Substitutions in a nanobody modelled against a PepSY domain-containing protein

A helical glutamate, one turn from an arginine and a valine, marks the site examined on the target, a PepSY domain-containing protein from Alphaproteobacteria. All structures and effects on binding described here come from computation, with no experimental measurement.

Target sequence: MRKSLAILFLFATLGATGLARADEDDCTVPMAQWQPREAVQRVAAEQGVTVRRIKIDDGCYQINGRDASGRKVEIKVNPQTLEVIDIEYDD

Starting nanobody sequence: QVQLQESGGGLVQPGGSLRLSCAASGSISGSGTAGWYRQAPGKQREPVAISYGGPLTIYAEPVKGRFTISRDNAQNKVYLQMNSLKPEDTAVYYCWLRKRLSTERSWGQGTQVTVSS

The predicted pose of the binder on its target:
């Protein structure tokens, strides 16, 4: 049973149809507030990801690596909070 | 499915202290990320403190040096010690937990903290 109780705080009657095509994964954190790359590596390790590369994409950190089962994974994280924003598997 | 329940909120004078607790129905051992968000009236929910299961912790700038997150994995609890409270700390505080390699977070119901003279 993998049902999370999602707290629906997106108020929804938005006329942001044009903005809905914009990627909400963009990060707008000022560089002075970014966590260091070493912290990103620690987050990856705690998540069971073997890091191949960490880069900056759309203002966010992106972790390229492999999960515990060996699958290639791309993880986008907020550079200040290091919270996972998006996860994509290759293959 | 992990369920979370916060406690320890209340009314406190400026300069006071509170300790929030978050009880989880399942294991929170070091494979999970846990933290606290808060939401003041009329404002967006914002991060307060995050624990990644190891020594890494992250605090929002307004609370650095005043708030401390900690975990008791044996009791499946997460704590937020809040010292030197200010009126701008008034908010509903939410505990959350995220499993490894997931974008989904489990949220508690929230506990009100009010700092007022």
């Amino acid at each position: 049973m993998r049902k999370s109780l999602a707290i629906l705080f997106l108020f929804a009657t938005l006329g942001a149809t044009g903005l809905a095509r914009a990627d909400e994964d963009d990060c707008t954190v000022p560089m002075a507030q970014w966590q260091p790359r070493e912290a990103v590596q620690r987050v990856a390790a705690e998540q069971g990801v073997t890091v191949r590369r960490i880069k900056i994409d759309d203002g966010c950190y992106q972790i390229n690596g492999r999960d515990a089962s060996g699958r290639k994974v791309e993880i986008k994280v907020n550079p200040q909070t290091l919270e996972v924003i998006d996860i994509e598997y290759d293959d | 499915q992990v369920q979370l329940q916060e406690s320890g909120g209340g009314l406190v004078q400026p300069g006071g202290s509170l300790r929030l607790s978050c009880a989880a129905s399942g294991s929170i051992s070091g494979s999970g990320t846990a933290g606290w968000y808060r939401q003041a009236p009329g404002k967006q929910r914002e991060p307060v403190a995050i624990s990644y299961g190891g020594p890494l912790t992250i605090y929002a700038e307004p609370v650095k040096g005043r708030f401390t997150i900690s975990r008791d994995n044996a009791q499946n609890k997460v704590y937020l010690q809040m010292n030197s409270l200010k009126p701008e700390d008034t908010a509903v505080y939410y505990c959350w937990l995220r499993k490894r390699l997931s974008t989904e977070r489990s949220w508690g119901q929230g506990t009100q903290v009010t700092v007022s003279s």

Numbering is sequential along each chain and follows no antibody scheme. Each variant alters the baseline, the best nanobody so far, and its substitutions are kept only if it becomes the new baseline.

The first variant combines Tyr52Phe in CDR2 with Arg105Lys in CDR3. The starting nanobody has no reliable placement, so its contacts are unknown. Predicted binding is improved, and the variant becomes the baseline. Phe52 rests against target Val43, Glu46 and Leu82, while Lys105 forms a salt bridge with target Glu83. Losing the hydroxyl may suit the ring's largely nonpolar surroundings, although either substitution could be responsible.

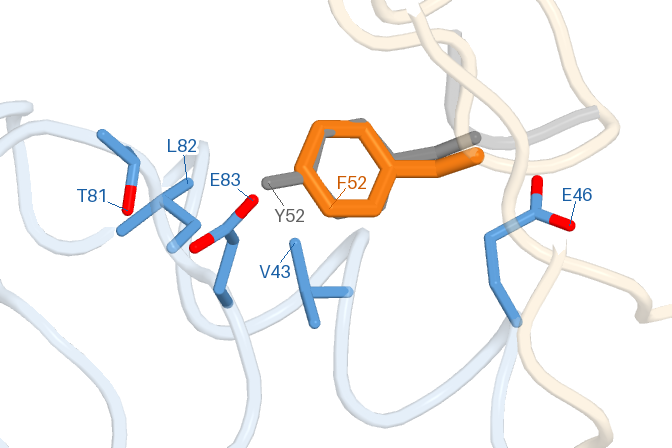
Tyr52Phe, with the old side chain gray, the new one orange, and target Val43, Glu46 and Leu82 among the blue residues. Here and below, any dashes link polar atoms that lie close in one sampled model; some don't hold up in repeat predictions, and the text doesn't count them.

Gly54Asp changes a CDR2 residue whose backbone hydrogen-bonds to target Glu46, and Ser102Thr a CDR3 residue that grazes target Val84 and Ile87. The modelled interaction gets stronger, and both are kept. Asp54 has no persistent partner and Thr102 remains peripheral, but binder Arg100 gains a salt bridge to target Glu46, suggesting an indirect benefit.

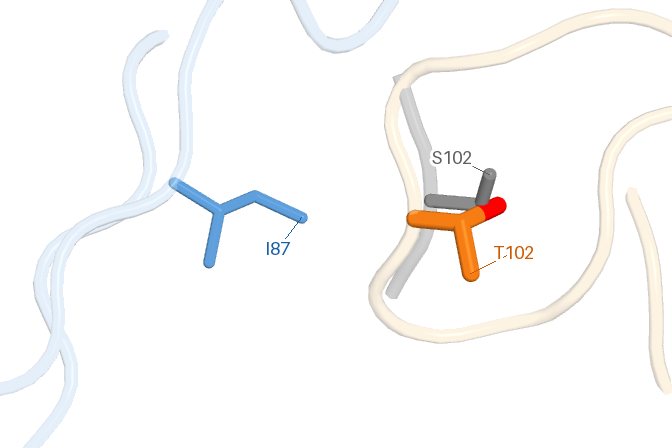
Ser102Thr beside target Ile87.

Ser31Lys, Ile50His, Trp96Arg and Lys99Arg come together. Ile50 lies against target Thr81 and Glu83, Ser31 and Trp96 brush target Glu46 and Glu83 respectively, and Lys99 makes no lasting contact. The predicted effect is strongly negative, with no reliable placement. Adding charge and replacing hydrophobic side chains may disturb packing.

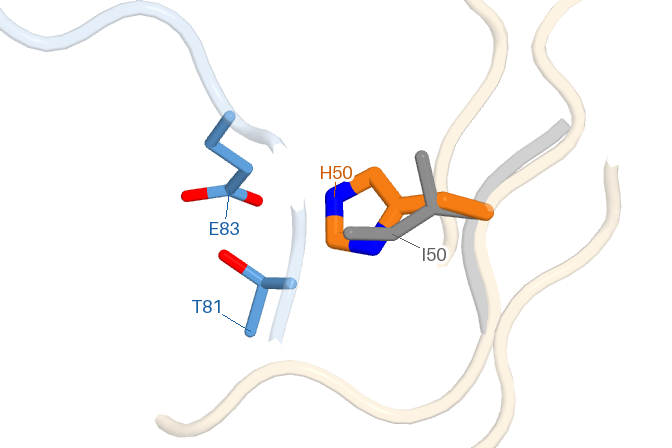
Ile50His overlaid on the baseline pose, near target Thr81 and Glu83.

Ser31Ile in CDR1 is paired with Arg100Ala in CDR3. Ser31 grazes target Glu46, whereas Arg100 bonds to that residue's side chain and backbone and lies against target Gln47. Predicted binding is reduced. Ile31 has no stable contact and Ala100 retains only the Gln47 contact, so the lost arginine bonds are the likely cause.

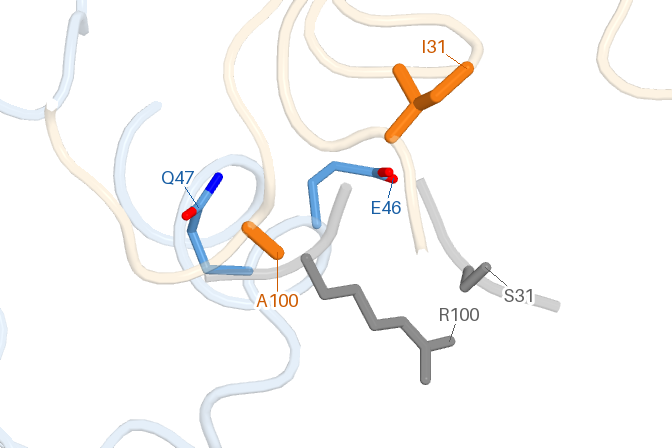
Arg100Ala and Ser31Ile with target Glu46 and Gln47.

The next variant carries Asp54His, Leu56Gln, Ile58Arg and Leu101Phe. Asp54 has no regular partner, Leu56 skims the target helix and Leu82, Ile58 sits against target Gln35, Thr81 and Leu82, and the Leu101 backbone bonds to target Gln47. The set is predicted to be severely damaging. No dependable complex emerges, perhaps because polar groups replace aliphatic ones in CDR2 or the new ring fits poorly.

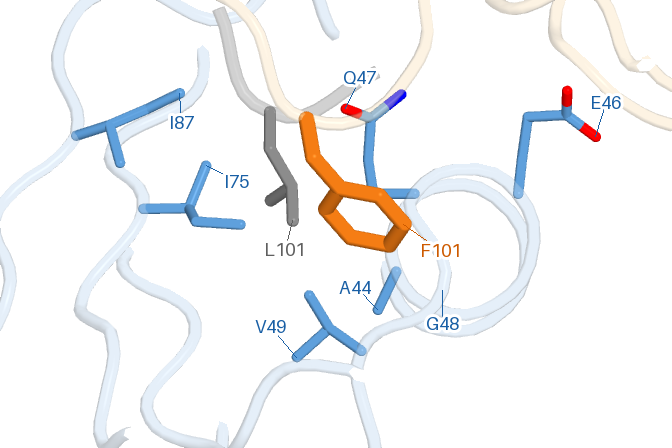
Leu101Phe overlaid on the baseline pose, near target Gln47, Val49, Ile75 and Ile87.

Gly32Pro, Arg98Ala, Arg100Lys and Leu101Lys alter CDR1 and CDR3. Gly32 brushes target Glu46 and Arg100 bonds to it; Arg98 and Leu101 hydrogen-bond to target Gln47, with Arg98 also meeting target Val84. The modelled interaction gets much weaker, and placement becomes uncertain. Disturbing so many neighbours of the helix end together may be the cause.

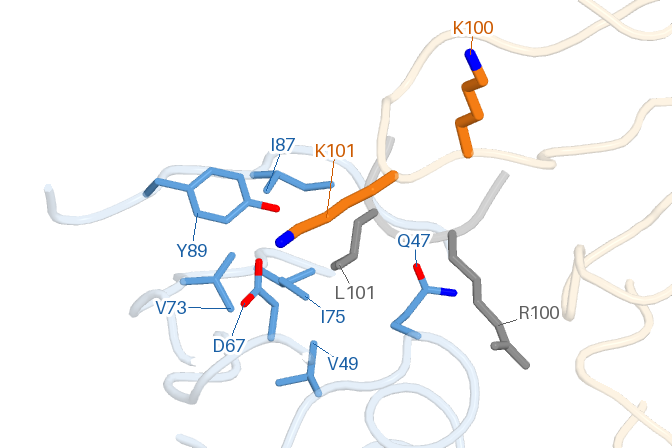
Leu101Lys and Arg100Lys overlaid on the baseline pose, near target Gln47, Val49 and Ile87.

Phe52Leu removes a ring that covers target Val43 and Leu82, while Ile58Gln replaces the contact with target Gln35, Thr81 and Leu82. Predicted binding is sharply reduced, and no contacts can be assigned with confidence. A smaller side chain and a more polar one probably cover this hydrophobic patch less well.

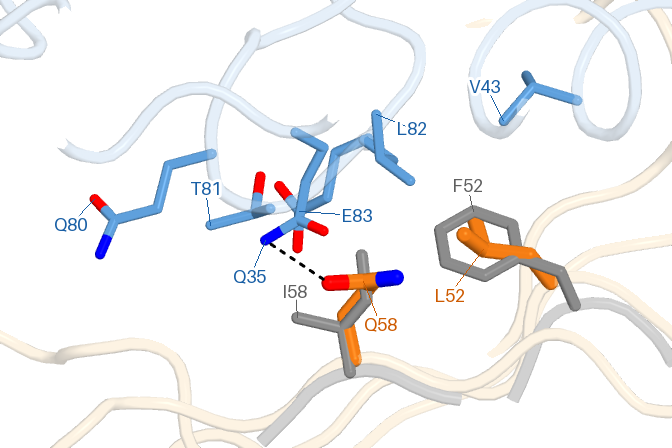
Ile58Gln and Phe52Leu with target Gln35, Val43, Thr81 and Leu82.

Thr33Ser, Ala34Met, Gly53Thr and Glu104Arg affect residues with no persistent contact, apart from a light touch of Thr33 on target Gln47. The predicted effect is positive, and all four enter the baseline. Thr53 hydrogen-bonds to target Glu46 through backbone and side chain; Ser33 grazes that glutamate and Phe52 leans on it, while Arg100 loses its salt bridge. Thr103 gains contact with target Ile85, and Met34 and Arg104 remain unengaged. The new hydrogen bonds plausibly contribute, but their effect is not isolated.

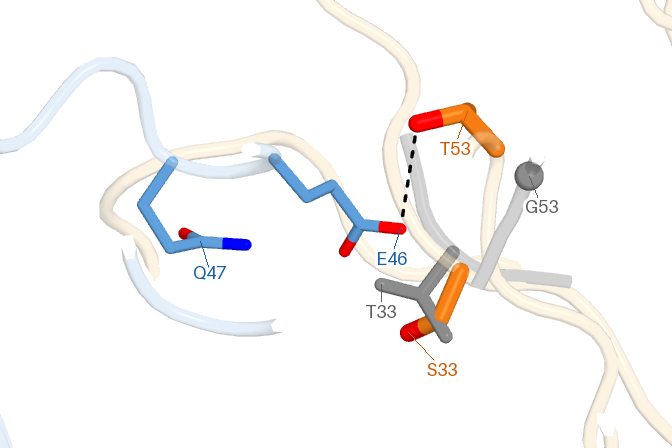
Gly53Thr and Thr33Ser with target Glu46 and Gln47.

Ile50Leu, Thr53Ile, Arg98Ile and Thr102Ser follow. Ile50 meets target Thr81 and Glu83, Thr53 bonds to target Glu46, Arg98 rests on target Val84, and Thr102 skims target Val84 and Ile87. The combination is predicted to be highly damaging. Leu50 loses the Glu83 contact, Ile53 the side-chain hydrogen bond and Ile98 all steady contact, while Ser102 still touches lightly. These losses probably add up.

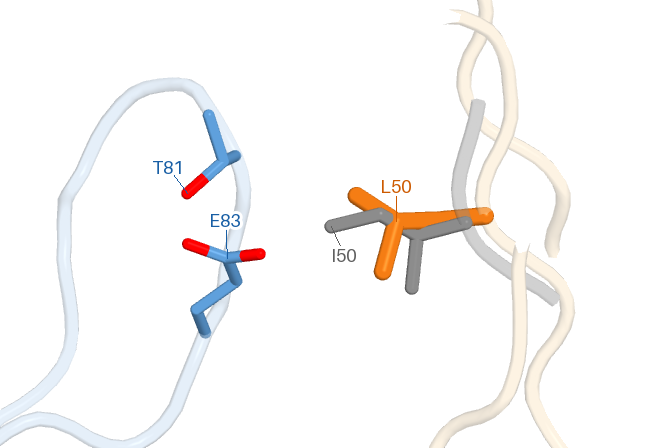
Ile50Leu beside target Thr81 and Glu83.

Ile50Asp and Pro55Asp place acids where Ile50 contacts target Thr81 and Glu83 and Pro55 brushes target Arg42. The modelled interaction gets weaker. Asp50 only grazes Thr81, Asp55 forms no salt bridge, and binder Tyr37, Phe52 and Thr53 lose contacts, although Leu56 gains some. Repulsion between Asp50 and target Glu83 is a plausible factor.

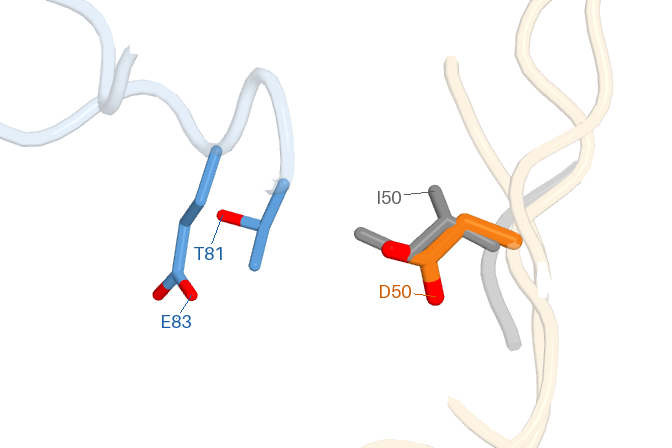
Ile50Asp beside target Thr81 and Glu83.

Asp54Glu lengthens a residue that by now forms a salt bridge with target Arg42, and Thr102Ser trims one lightly touching target Val84 and Ile87. The predicted effect is negative. Ser102 keeps those touches but Glu54 loses the bridge, suggesting that reach matters as well as charge.

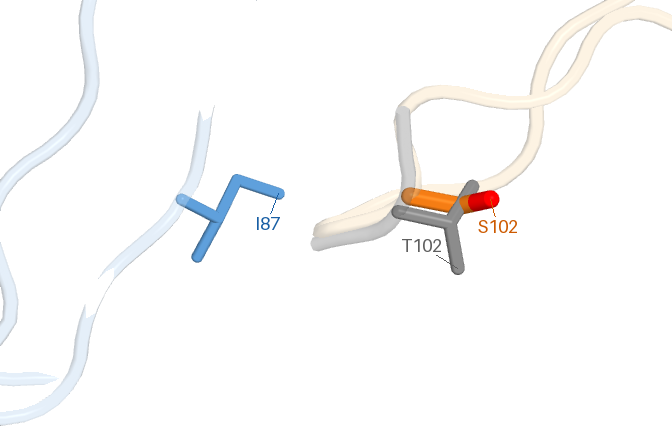
Thr102Ser beside target Ile87.

Phe52Leu recurs with Thr103Asn. Phe52 covers target Val43, Glu46 and Leu82, and Thr103 lies along target Ile85, Asp86 and Ile87. Predicted binding is greatly reduced, leaving no trustworthy pose. Losing the ring, the threonine methyl or both may loosen nonpolar packing.

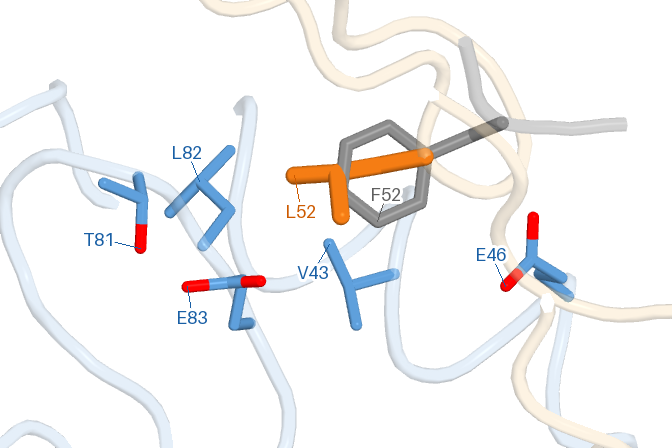
Phe52Leu overlaid on the baseline pose, near target Val43, Glu46 and Leu82.

Gly30Asn alone changes a CDR1 residue with no lasting target contact. It is predicted to be damaging. Asn30 has no partner either, so contacts do not explain the result; the loop may need glycine's flexibility.

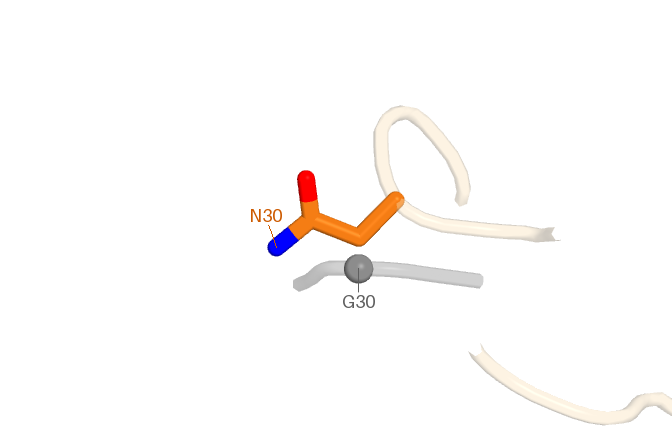
Gly30Asn, with no target residue close enough to draw.

Leu101His replaces the CDR3 residue whose backbone bonds to target Gln47. The modelled interaction gets far weaker, and the nanobody cannot be placed reliably. Histidine could make the same backbone bond, so leucine's aliphatic side chain probably matters, consistent with the variants carrying phenylalanine or lysine here.

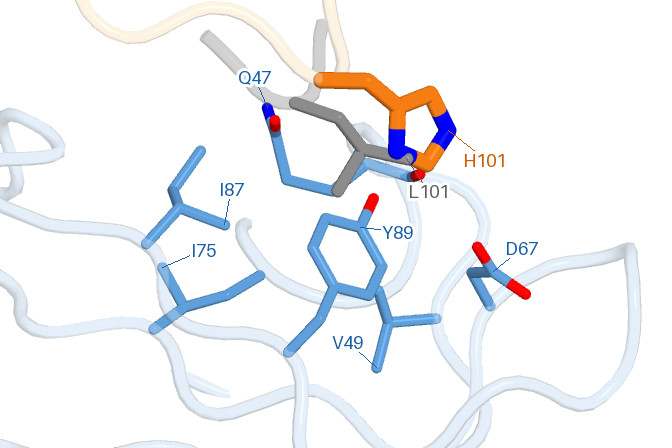
Leu101His overlaid on the baseline pose, near target Gln47, Val49, Ile75 and Ile87.

Ser33Asn, Ile50Ser, Leu56Pro and Lys105Arg are combined. Ser33 and Leu56 lightly touch the target helix, Ile50 meets target Thr81 and Glu83, and Lys105 pairs with that same glutamate. The predicted effect is strongly negative, without a credible pose. Lost packing, a proline-constrained loop or altered salt-bridge geometry could each contribute.

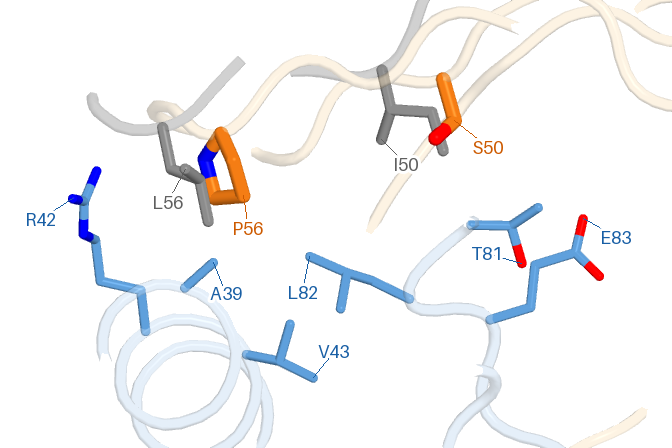
Leu56Pro and Ile50Ser with target Ala39, Arg42, Thr81 and Glu83.

Ser31Ile returns alone, at a position now lacking steady target contact. It is predicted to be advantageous and joins the baseline. Ile31 is also unengaged, while Leu101 gains packing against target Gln47 and Arg100 loses its bond to the target Glu46 backbone. The benefit appears indirect, and it points to Arg100Ala as the liability in the earlier pairing.

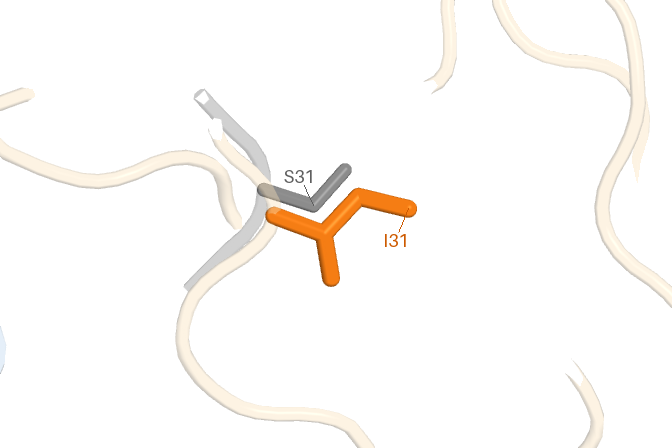
Ser31Ile, with no target residue close enough to draw.

Ser33Arg enlarges a residue grazing target Glu46, and Phe52Tyr restores the hydroxyl on the ring covering target Val43, Glu46 and Leu82. Predicted binding is heavily reduced. As with the starting nanobody, which also carries Tyr52, placement is uncertain. The hydroxyl may be costly to bury, though the arginine could also crowd the interface.

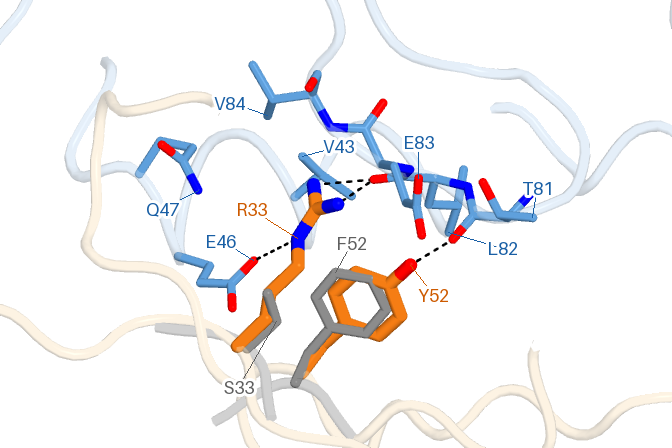
Phe52Tyr and Ser33Arg with target Val43, Glu46, Gln47 and Leu82.

Thr53Arg replaces a hydrogen-bond partner of target Glu46, and Arg98Lys a residue resting on target Val84. The modelled interaction gets stronger, and both are kept. The pose shifts: Arg53 has no persistent contact, but Lys98 forms a salt bridge with Glu46 and Ser33 hydrogen-bonds to it. Binder Pro47 meets target Thr81, while Tyr37 and Ile50 give up their earlier packing. The new partners for the glutamate plausibly outweigh these losses.

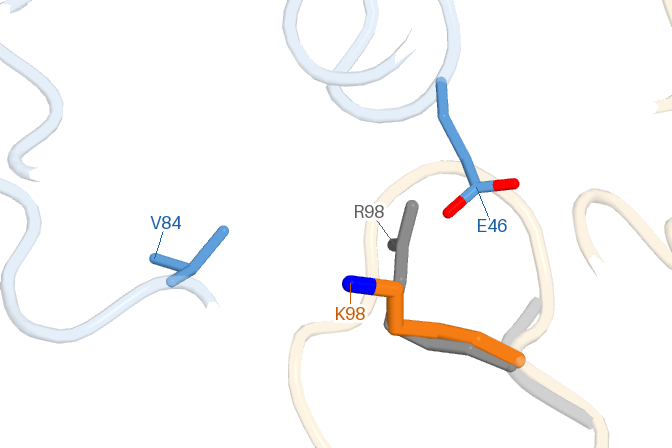
Arg98Lys with target Glu46 and Val84, the previous binder overlaid on the new pose.

This variant is the best overall, with predicted binding greatly improved over the start and a confidently modelled interface. It carries Ser31Ile, Thr33Ser, Ala34Met, Tyr52Phe, Gly53Arg, Gly54Asp, Arg98Lys, Ser102Thr, Glu104Arg and Arg105Lys.

Final sequence: QVQLQESGGGLVQPGGSLRLSCAASGSISGIGSMGWYRQAPGKQREPVAISFRDPLTIYAEPVKGRFTISRDNAQNKVYLQMNSLKPEDTAVYYCWLKKRLTTRKSWGQGTQVTVSS

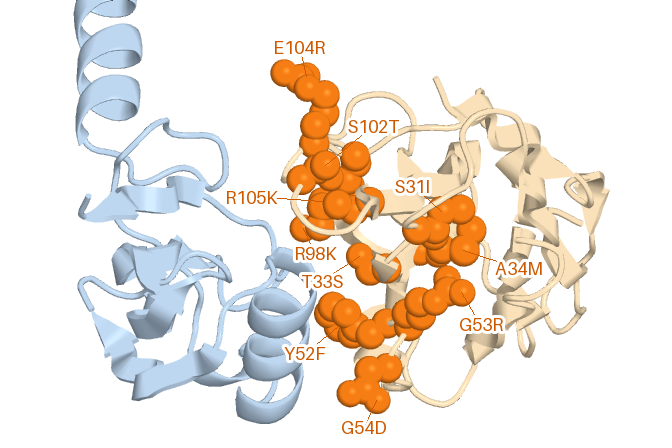
The final complex, with the target pale blue, the binder pale orange and side chains differing from the start as orange spheres.

The predictions favor a hydrophobic centre over target Ala39, Val43 and Leu82, supplied by phenylalanine at binder position 52 and aliphatic side chains at 50, 56 and 58. In CDR3 they favor Leu101 against target Gln47, the best isolated side-chain preference at the interface, and Thr103 against target Val84 and Ile87.

Around this centre, they favor matched polar partners. Target Glu46 accepts different donors as the design changes, ending with the small Ser33 and the cationic Lys98. Target Arg42 pairs with the short acid Asp54, and target Glu83 with Lys105 and framework Tyr37.

The predictions disfavor histidine at binder position 101 and asparagine at 30. With less certainty, because these substitutions come in groups, they also argue against tyrosine or leucine at 52, polar or charged residues at 50, 56 and 58, a longer acid at 54, and removing a partner of target Glu46 without supplying another.